Shaping a minibinder for a fungal EKC/KEOPS subunit

The starting design is a helical minibinder of 90 residues that rests its third and fourth helices against a subunit of the EKC/KEOPS complex from a fungus of uncertain classification. Nothing here is measured in a lab: the structures are predicted, and each effect is judged from the computed interface.

Target sequence: MDNTVTLEIPFSNERLATVAARVLDVDKELKPDQVKRIISTKENMLLVRFECYTTKMLRVSVNSFLEYLTMVTRTMDAFQ

Starting binder sequence: QNWFEELKRAKTDEEAYRALKRMREEVEDILEELRKRGKPRLARALEIFIDLLRALMRRFARRKFSEEEISNITELIRLVYENFQKLQNQ

The two are predicted to dock like this:
């Protein structure tokens, strides 16, 4: 797949990155045979790689993930 | 008890949805109280959490979740609850 993006999102600590990774993995793609998404952590960093057949699918998948990520991170930040 | 015990015990998507609904309703009652007591920063934090709870309820209505996935969501909610309690004690 030629359409790829890697996201690196820093969190305040390793626990928050791990909790976010586990929660965000819940919101899986509707078309898993056309989009590959790998979520992992390294220390306080959340690492997300997208691989898609088309630019349109890449944009849709990344935007959907960012929407959910934003809700999770805003919640975490609001209670720190 | 705390916000997440019913969700932690949920075995089906319907049970998880009902647990989230009851949690949101309880948090909405707390939000109203915070507004009456003039605690706008903490009230705003609960508004943000309610938005997350609504998003989670929509996802549980749309597909099945595993026990592991429910547990992962519960961990986030436990973290929020613990920090809320800390902020109330300041």
């Amino acid at each position: 797949m030629d359409n790829t993006v890697t996201l690196e999102i820093p969190f305040s600590n390793e626990r928050l990155a791990t909790v976010a990774a586990r929660v965000l993995d819940v919101d899986k793609e509707l078309k898993p045979d056309q989009v590959k998404r790998i979520i992992s952590t390294k220390e306080n960093m959340l690492l997300v790689r997208f691989e898609c057949y088309t630019t349109k699918m890449l944009r849709v998948s990344v935007n959907s993930f960012l929407e959910y990520l934003t809700m999770v991170t805003r919640t975490m930040d609001a209670f720190q | 008890q705390n916000w997440f015990e019913e969700l932690k015990r949920a075995k089906t998507d319907e049970e998880a949805y009902r647990a989230l609904k009851r949690m949101r309703e309880e948090v909405e009652d707390i939000l109203e109280e915070l507004r009456k007591r003039g605690k706008p920063r903490l009230a705003r934090a609960l508004e943000i959490f309610i938005d997350l709870l609504r998003a989670l309820m929509r996802r549980f209505a749309r597909r099945k979740f595993s026990e592991e996935e429910i547990s992962n969501i519960t961990e986030l909610i436990r973290l929020v609850y613990e920090n809320f309690q800390k902020l109330q004690n300041q």

The target's Phe79 is surrounded by the binder's Ala45, Leu46 and Phe49 from helix 3 and Val80, Asn83, Phe84 and Leu87 from helix 4. Binder Leu52 lies against target Met71 and Thr75, and binder Leu76 against target Val19, Val23 and Met76. Salt bridges join the binder's Arg59, Glu75 and Glu82 to the target's Asp27, Arg22 and Arg15, respectively. Each mutant is made from, and compared with, the best design so far, called the parent.

What does A45V+F49I+E69Q+R78Q do to the starting design? The modelled interaction gets much weaker, and no reliable pose emerges. In the parent, Ala45 and Phe49 touch target Phe79, Glu69 touches target Val26, and Arg78 has no steady partner. Branched side chains may fit poorly around Phe79, but no single substitution can be blamed.

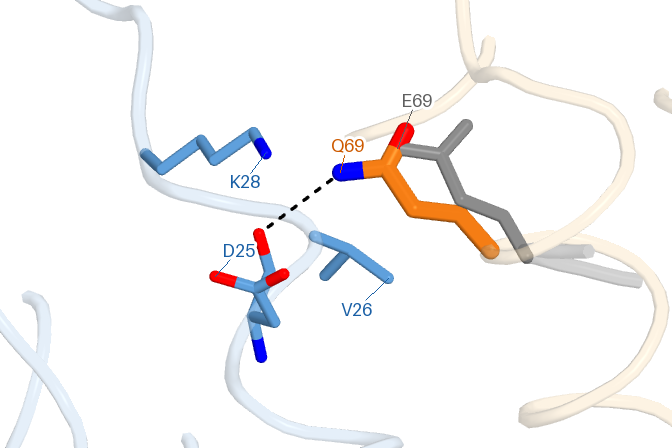
E69Q is shown with the old side chain gray, the new one orange, and target Asp25, Val26 and Lys28 blue. In every panel, a dashed line is a polar contact in that particular model; the discussion ignores those that don't recur across predictions.

How does I48T+A55I+F65W+N72W fare? It ranks far lower and cannot be placed with confidence. The parent's Ile48 meets target Arg74 and Thr75, Ala55 meets target Met71, and Asn72 meets target Arg22, while Phe65 sits in a loop without lasting contact. Added bulk at binder positions 55 and 72 is one possible cause.

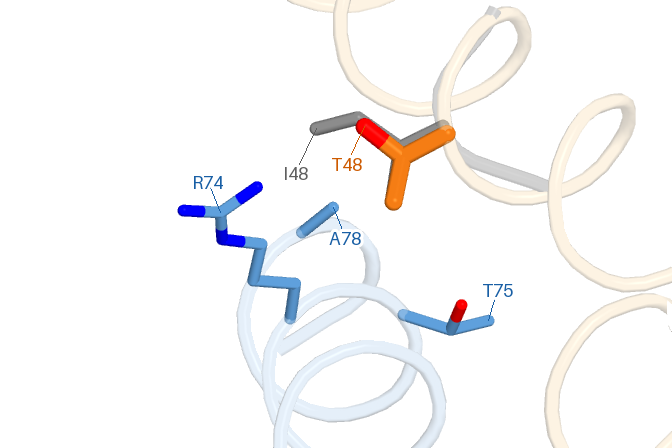
I48T is laid onto the parent's pose beside target Arg74, Thr75 and Ala78.

What happens with L76F in helix 4? It is predicted to be tolerated, ranking about level with the parent, and is not kept. The ring retains leucine's contacts with target Val19, Val23 and Met76 and also reaches Val72 and Thr75. This hydrophobic patch seems to have room for a larger side chain without rewarding it.

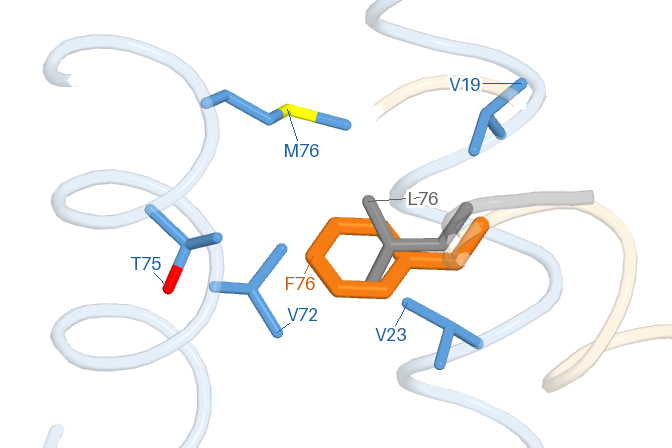
L76F is shown among target Val19, Val23, Val72, Thr75 and Met76.

And F84L, farther along that helix? Predicted affinity decreases sharply. The parent's Phe84 lies against target Phe79, and with leucine there the binder has no dependable pose. Since leucine is also hydrophobic, the size or flat face of an aromatic ring probably matters here.

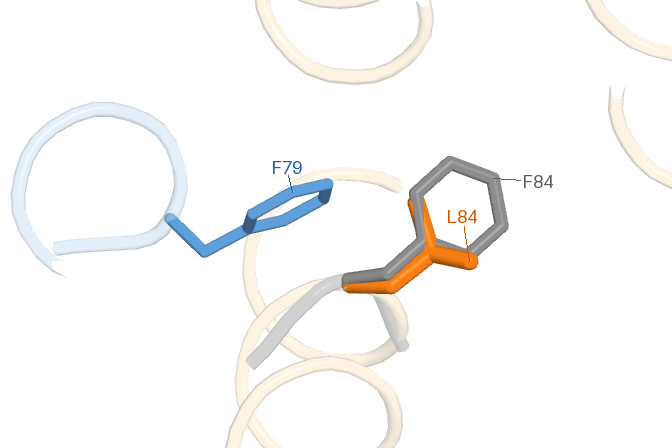
F84L appears next to target Phe79.

What is the effect of N83D? It is predicted to impair binding severely. Both asparagine and aspartate touch target Phe79, so the contacts alone do not explain the drop. A plausible reason is the cost of putting a negative charge against a nonpolar ring.

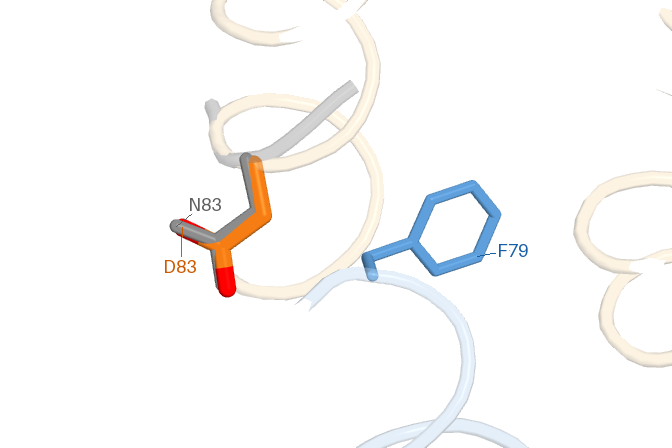
N83D is drawn with target Phe79.

Does I48V in helix 3 make a difference? The modelled interaction stays about the same, and the parent keeps Ile48. Valine holds the contacts with target Arg74 and Thr75 and adds Ala78. Either branched hydrophobic side chain apparently covers this stretch of the target's helix.

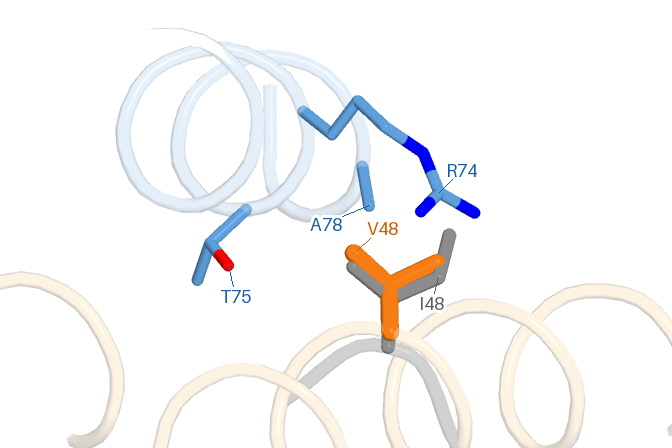
I48V is shown facing target Arg74, Thr75 and Ala78.

Where does F49L+A55I+E75M+F84A rank? It falls far below the parent, with no trustworthy pose. The binder loses the rings of Phe49 and Phe84 beside target Phe79, along with the charge that pairs Glu75 with target Arg22, and gains bulk opposite target Met71. Given the result for F84L, losing the ring at position 84 could be enough.

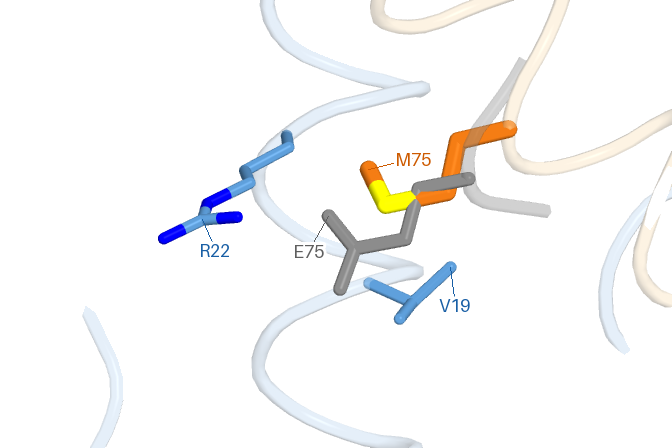
E75M is shown near target Val19 and Arg22.

What about N83S? Predicted affinity is essentially unchanged, and the substitution is not carried forward. Serine touches target Phe79 just as asparagine does. That a smaller neutral residue serves equally well supports the idea that aspartate's trouble at this binder position is its charge.

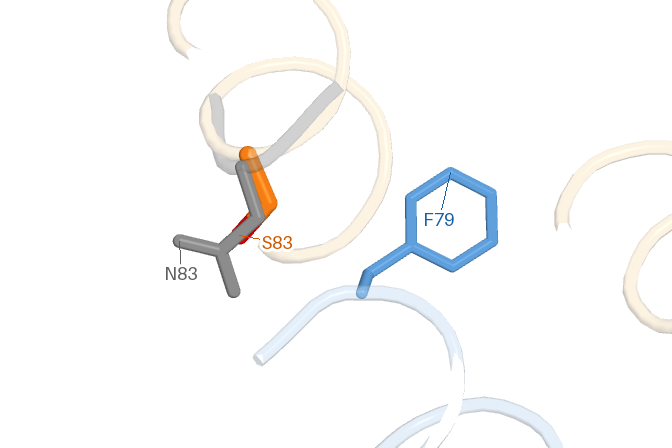
N83S appears beside target Phe79.

What comes of E26Q+P40A+L76F+R78E? The set is predicted to be tolerated but brings no gain, so the parent stays. Binder positions 26, 40 and 78 make no steady contact with the target before or after. Phe76 again adds target Val72 and Thr75 to leucine's contacts, with the same neutral result as it has alone.

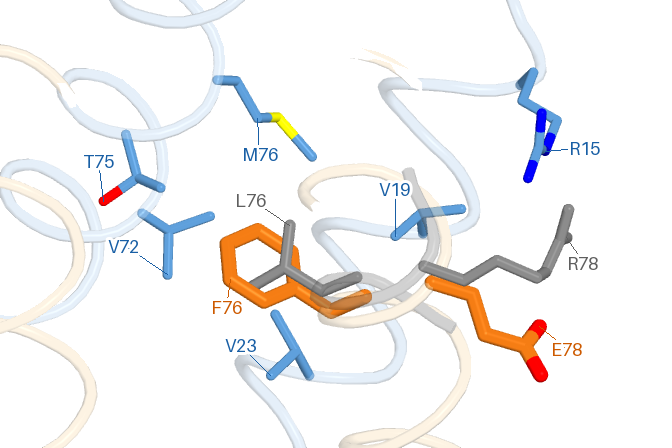
L76F and R78E are drawn with target Arg15, Val19, Val23, Val72, Thr75 and Met76.

How does helix 4 take N72S+L79H+V80I+F84L? The combination is predicted to be very damaging, and its placement is uncertain. In the parent, Asn72 touches target Arg22, Leu79 touches target Leu16, and Val80 and Phe84 touch target Phe79. Because F84L causes a large drop by itself, this mutant says little about the other substitutions.

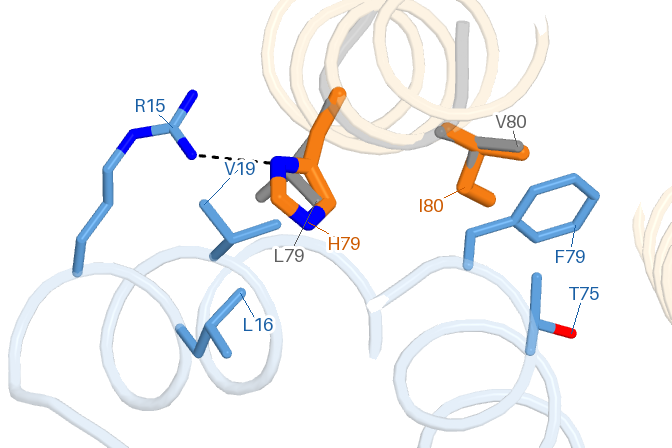
L79H and V80I are shown with target Arg15, Leu16, Val19, Thr75 and Phe79.

What does the extra carbon of V80L do? It makes the modelled interaction much weaker. Leucine keeps valine's contact with target Phe79 and reaches Thr75 and Met76, but binder Leu46 loses target Phe79 and binder Leu76 loses target Met76. The binder's Glu75 also switches its salt bridge from target Arg22 to Arg15, and its Ile73 picks up target Val23. The longer side chain appears to shift the whole fit.

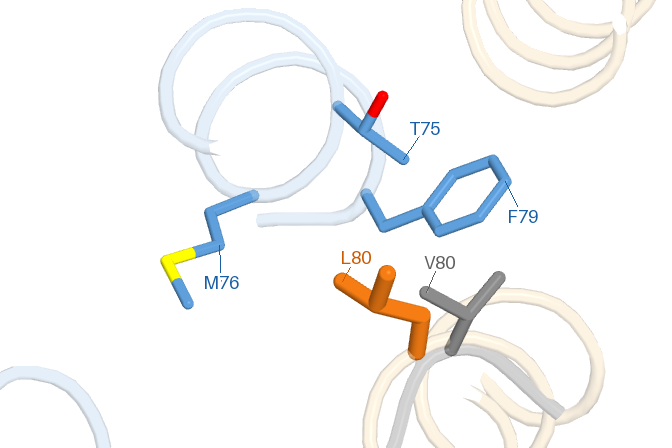
V80L is shown against target Thr75, Met76 and Phe79.

How does A45L+F49M+L52A+R78V compare with the parent? It ranks far lower, and the binder finds no convincing position. Ala45 and Phe49, both neighbours of target Phe79, change shape, while Leu52 loses most of the side chain that meets target Met71 and Thr75. Arg78 has no regular contact, so disturbed packing along helix 3 is the likelier cause.

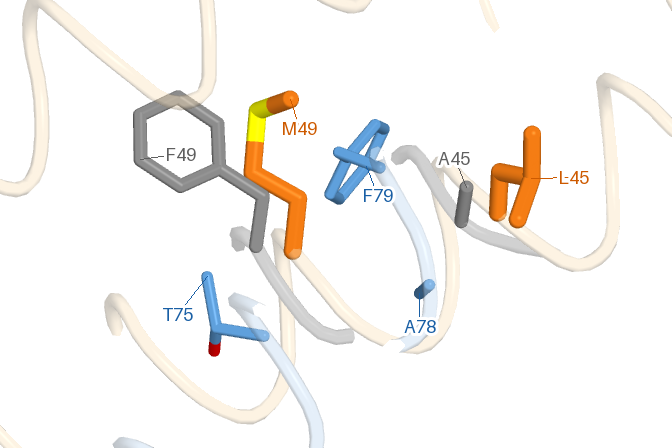
A45L and F49M appear with target Thr75, Ala78 and Phe79.

What follows from L52F in helix 3? It is predicted to improve binding, and this mutant becomes the parent. Leucine touches target Met71 and Thr75, whereas phenylalanine touches only Met71, and binder Ile48 also loses target Thr75. These contacts do not account for the gain, though aromatic rings often sit well against methionine and may do so here.

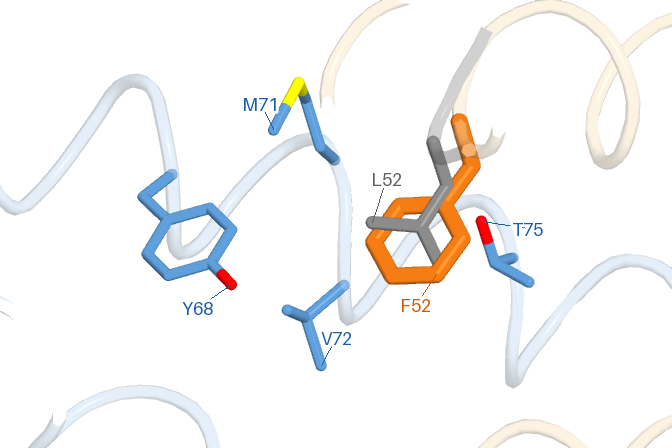
L52F is shown with target Tyr68, Met71, Val72 and Thr75.

With Phe52 in the binder, what does I48S+N72W+E75Q+F84I do? Predicted affinity decreases steeply, leaving no reliable pose. The parent's Ile48 lies on target Arg74 and Ala78, and its Phe84 on target Phe79. Its Asn72 hydrogen bonds to the backbone of target Arg22, with which Glu75 forms a salt bridge. Any of these changes could contribute, including another loss of the ring at position 84.

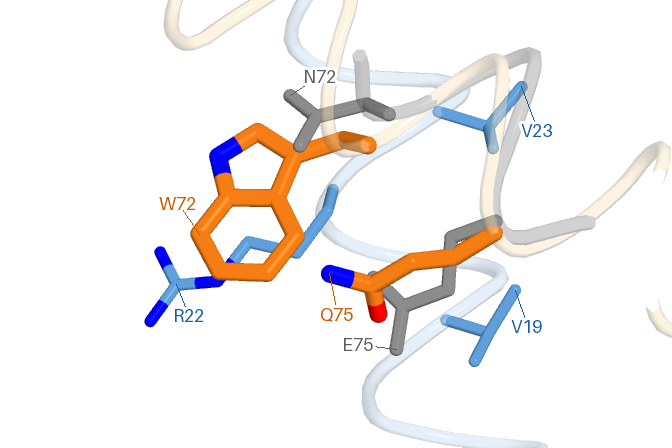
N72W and E75Q are drawn near target Val19, Arg22 and Val23.

And E75Q on its own? The modelled interaction gets weaker. The binder's glutamate touches target Val19 and pairs with target Arg22, while glutamine makes only a hydrogen bond to Arg22. Binder Glu82 also loses its salt bridge to target Arg15, although binder Asn83 gains a hydrogen bond to the backbone of target Phe79. Negative charge seems useful near these arginines.

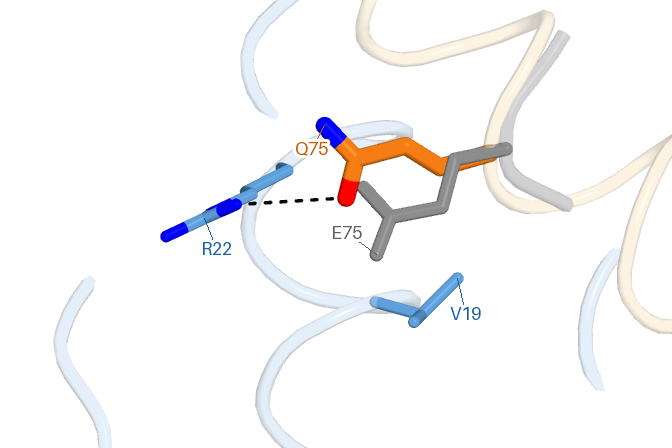
E75Q is shown beside target Val19 and Arg22.

What is the result of I48L+F52V+R59Y+N72Y? It is predicted to impair binding greatly, and the new contacts cannot be read with confidence. The binder gives up its ring against target Met71, reshapes Ile48 beside target Arg74 and Ala78, and places tyrosines where it met target Tyr68 and Arg22. Losing Phe52 plausibly contributes, but its share is unknown.

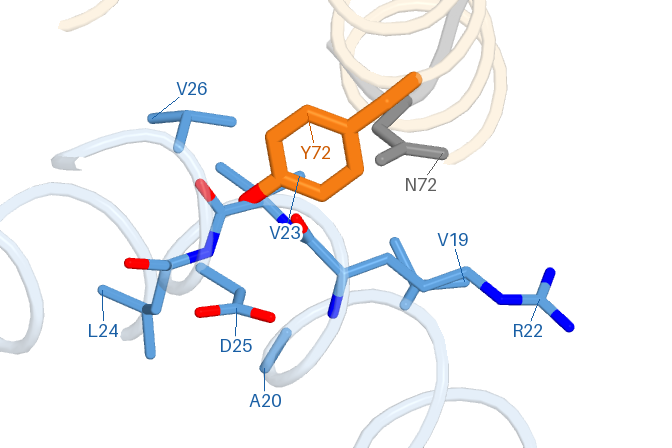
N72Y is laid onto the parent's pose near target residues including Val19, Arg22, Val23 and Val26.

How does E26Q+N72A+L79V+F84Y turn out? Predicted affinity increases, and all four substitutions join Phe52 in the new parent. Ala72 gives up the hydrogen bond to the backbone of target Arg22 but touches both Arg22 and Val23. Val79 only grazes target Arg15, Leu16 and Val19, where leucine rested on Leu16. Tyr84 keeps a ring against target Phe79, and Gln26, like the glutamate before it, has no steady contact.

Elsewhere, binder Ser71 gains a hydrogen bond to target Arg22, binder Arg63 loses one to the backbone of target Val26, and binder Glu69 comes near the like charge of target Asp27. The smaller side chains may let helix 4 settle better, but no substitution can be credited separately.

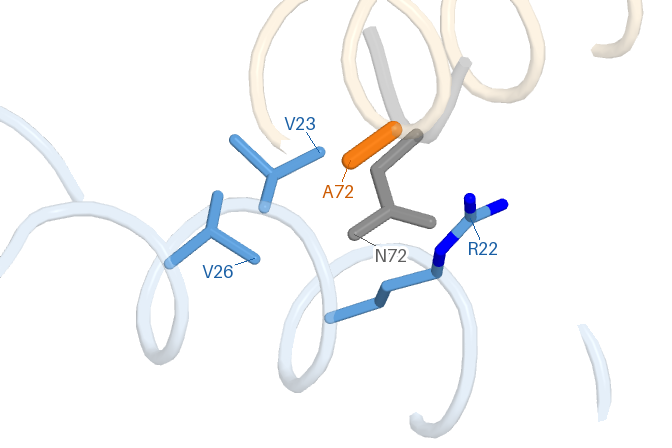
N72A is shown with target Arg22, Val23 and Val26.

What does R41Y+F49R+D51V+L76A do to this parent? It is predicted to be highly damaging, with no dependable pose. The parent's Arg41 hydrogen bonds to the backbone of target Gln80, and its Asp51 only brushes target Arg74. Likelier causes are the charge replacing Phe49 beside target Phe79 and the gap left by Leu76 over target Val19, Val23, Val72 and Met76, though neither is tested alone.

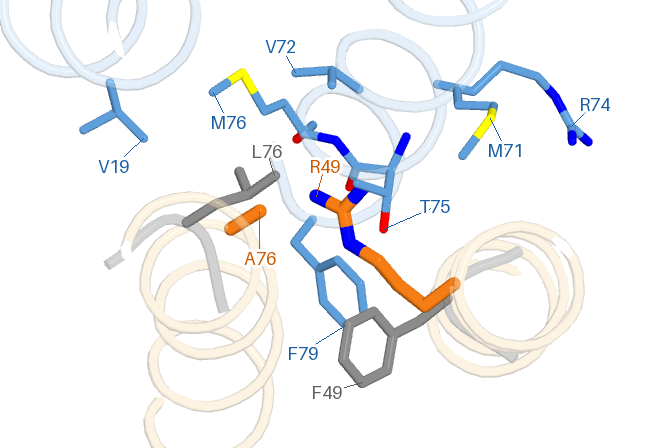
L76A and F49R are laid onto the parent's pose with target residues including Val19, Val72, Met76 and Phe79.

What about R41N+A45V+E68V+V79E? This mutant ranks far lower, and its position on the target is unresolved. It replaces the arginine that bonds to target Gln80, enlarges Ala45 against target Ala78 and Phe79, alters Glu68 beside target Val26, and puts a charge near target Arg15, Leu16 and Val19. Crowding at binder position 45 would fit the earlier mutants that enlarge it, but remains an inference.

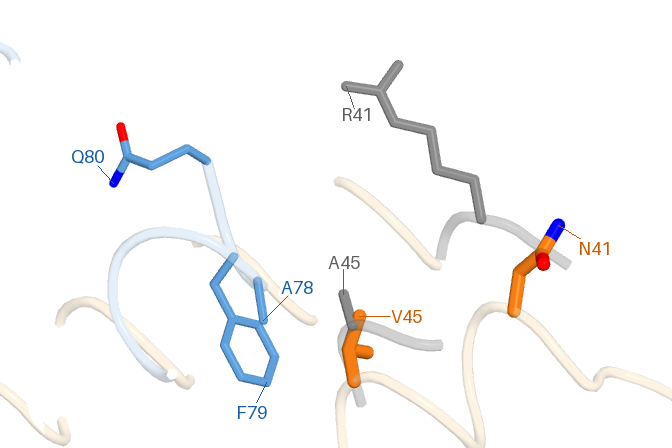
A45V and R41N appear beside target Ala78, Phe79 and Gln80.

The best design overall carries E26Q+L52F+N72A+L79V+F84Y. It ranks higher than the starting design, and its interface is predicted with confidence.

Final binder sequence: QNWFEELKRAKTDEEAYRALKRMREQVEDILEELRKRGKPRLARALEIFIDFLRALMRRFARRKFSEEEISAITELIRVVYENYQKLQNQ

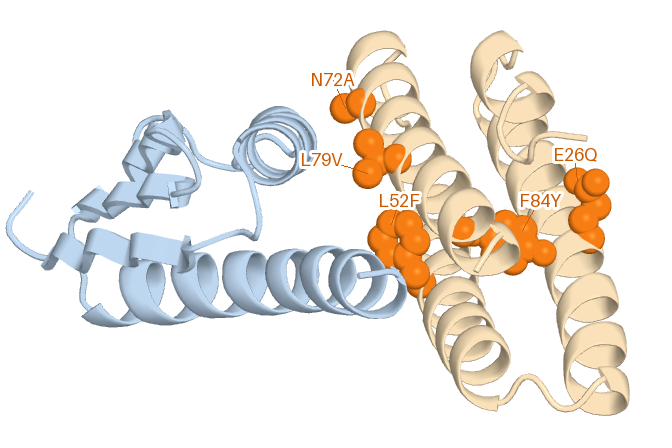
The whole final complex is shown with the target pale blue, the binder pale orange, and side chains that differ from the start as orange spheres.

What, then, does this target want from a binder? The predictions favor a close, mostly hydrophobic enclosure for its Phe79, built from binder Ala45, Leu46, Phe49, Val80, Leu87 and an aromatic residue, phenylalanine or tyrosine, at position 84. Binder position 83 accepts neutral asparagine or serine. Leucine at 80 or 84 and aspartate at 83 are each strongly disfavored alone. Enlarging Ala45 or replacing Phe49 also looks risky, although that evidence comes only from combined substitutions.

Across the neighbouring hydrophobic surface, the predictions prefer phenylalanine to leucine at binder position 52, where the final design touches target Met71, Val72 and Thr75. They accept isoleucine or valine at binder position 48 and leucine or phenylalanine at 76. Alanine at 72 and valine at 79 belong to the best combination, whereas every mutant with a large ring at 72 ranks far lower, always alongside other changes.

At the polar edge, the best design pairs its Glu82 with target Arg15 and its Arg59 and Arg63 with target Asp27. The predictions also favor glutamate over glutamine at binder position 75, even though the final model shows it only against target Val19. Adding bulk merely to reach more target residues is not favored, especially where it disturbs the fit around target Phe79.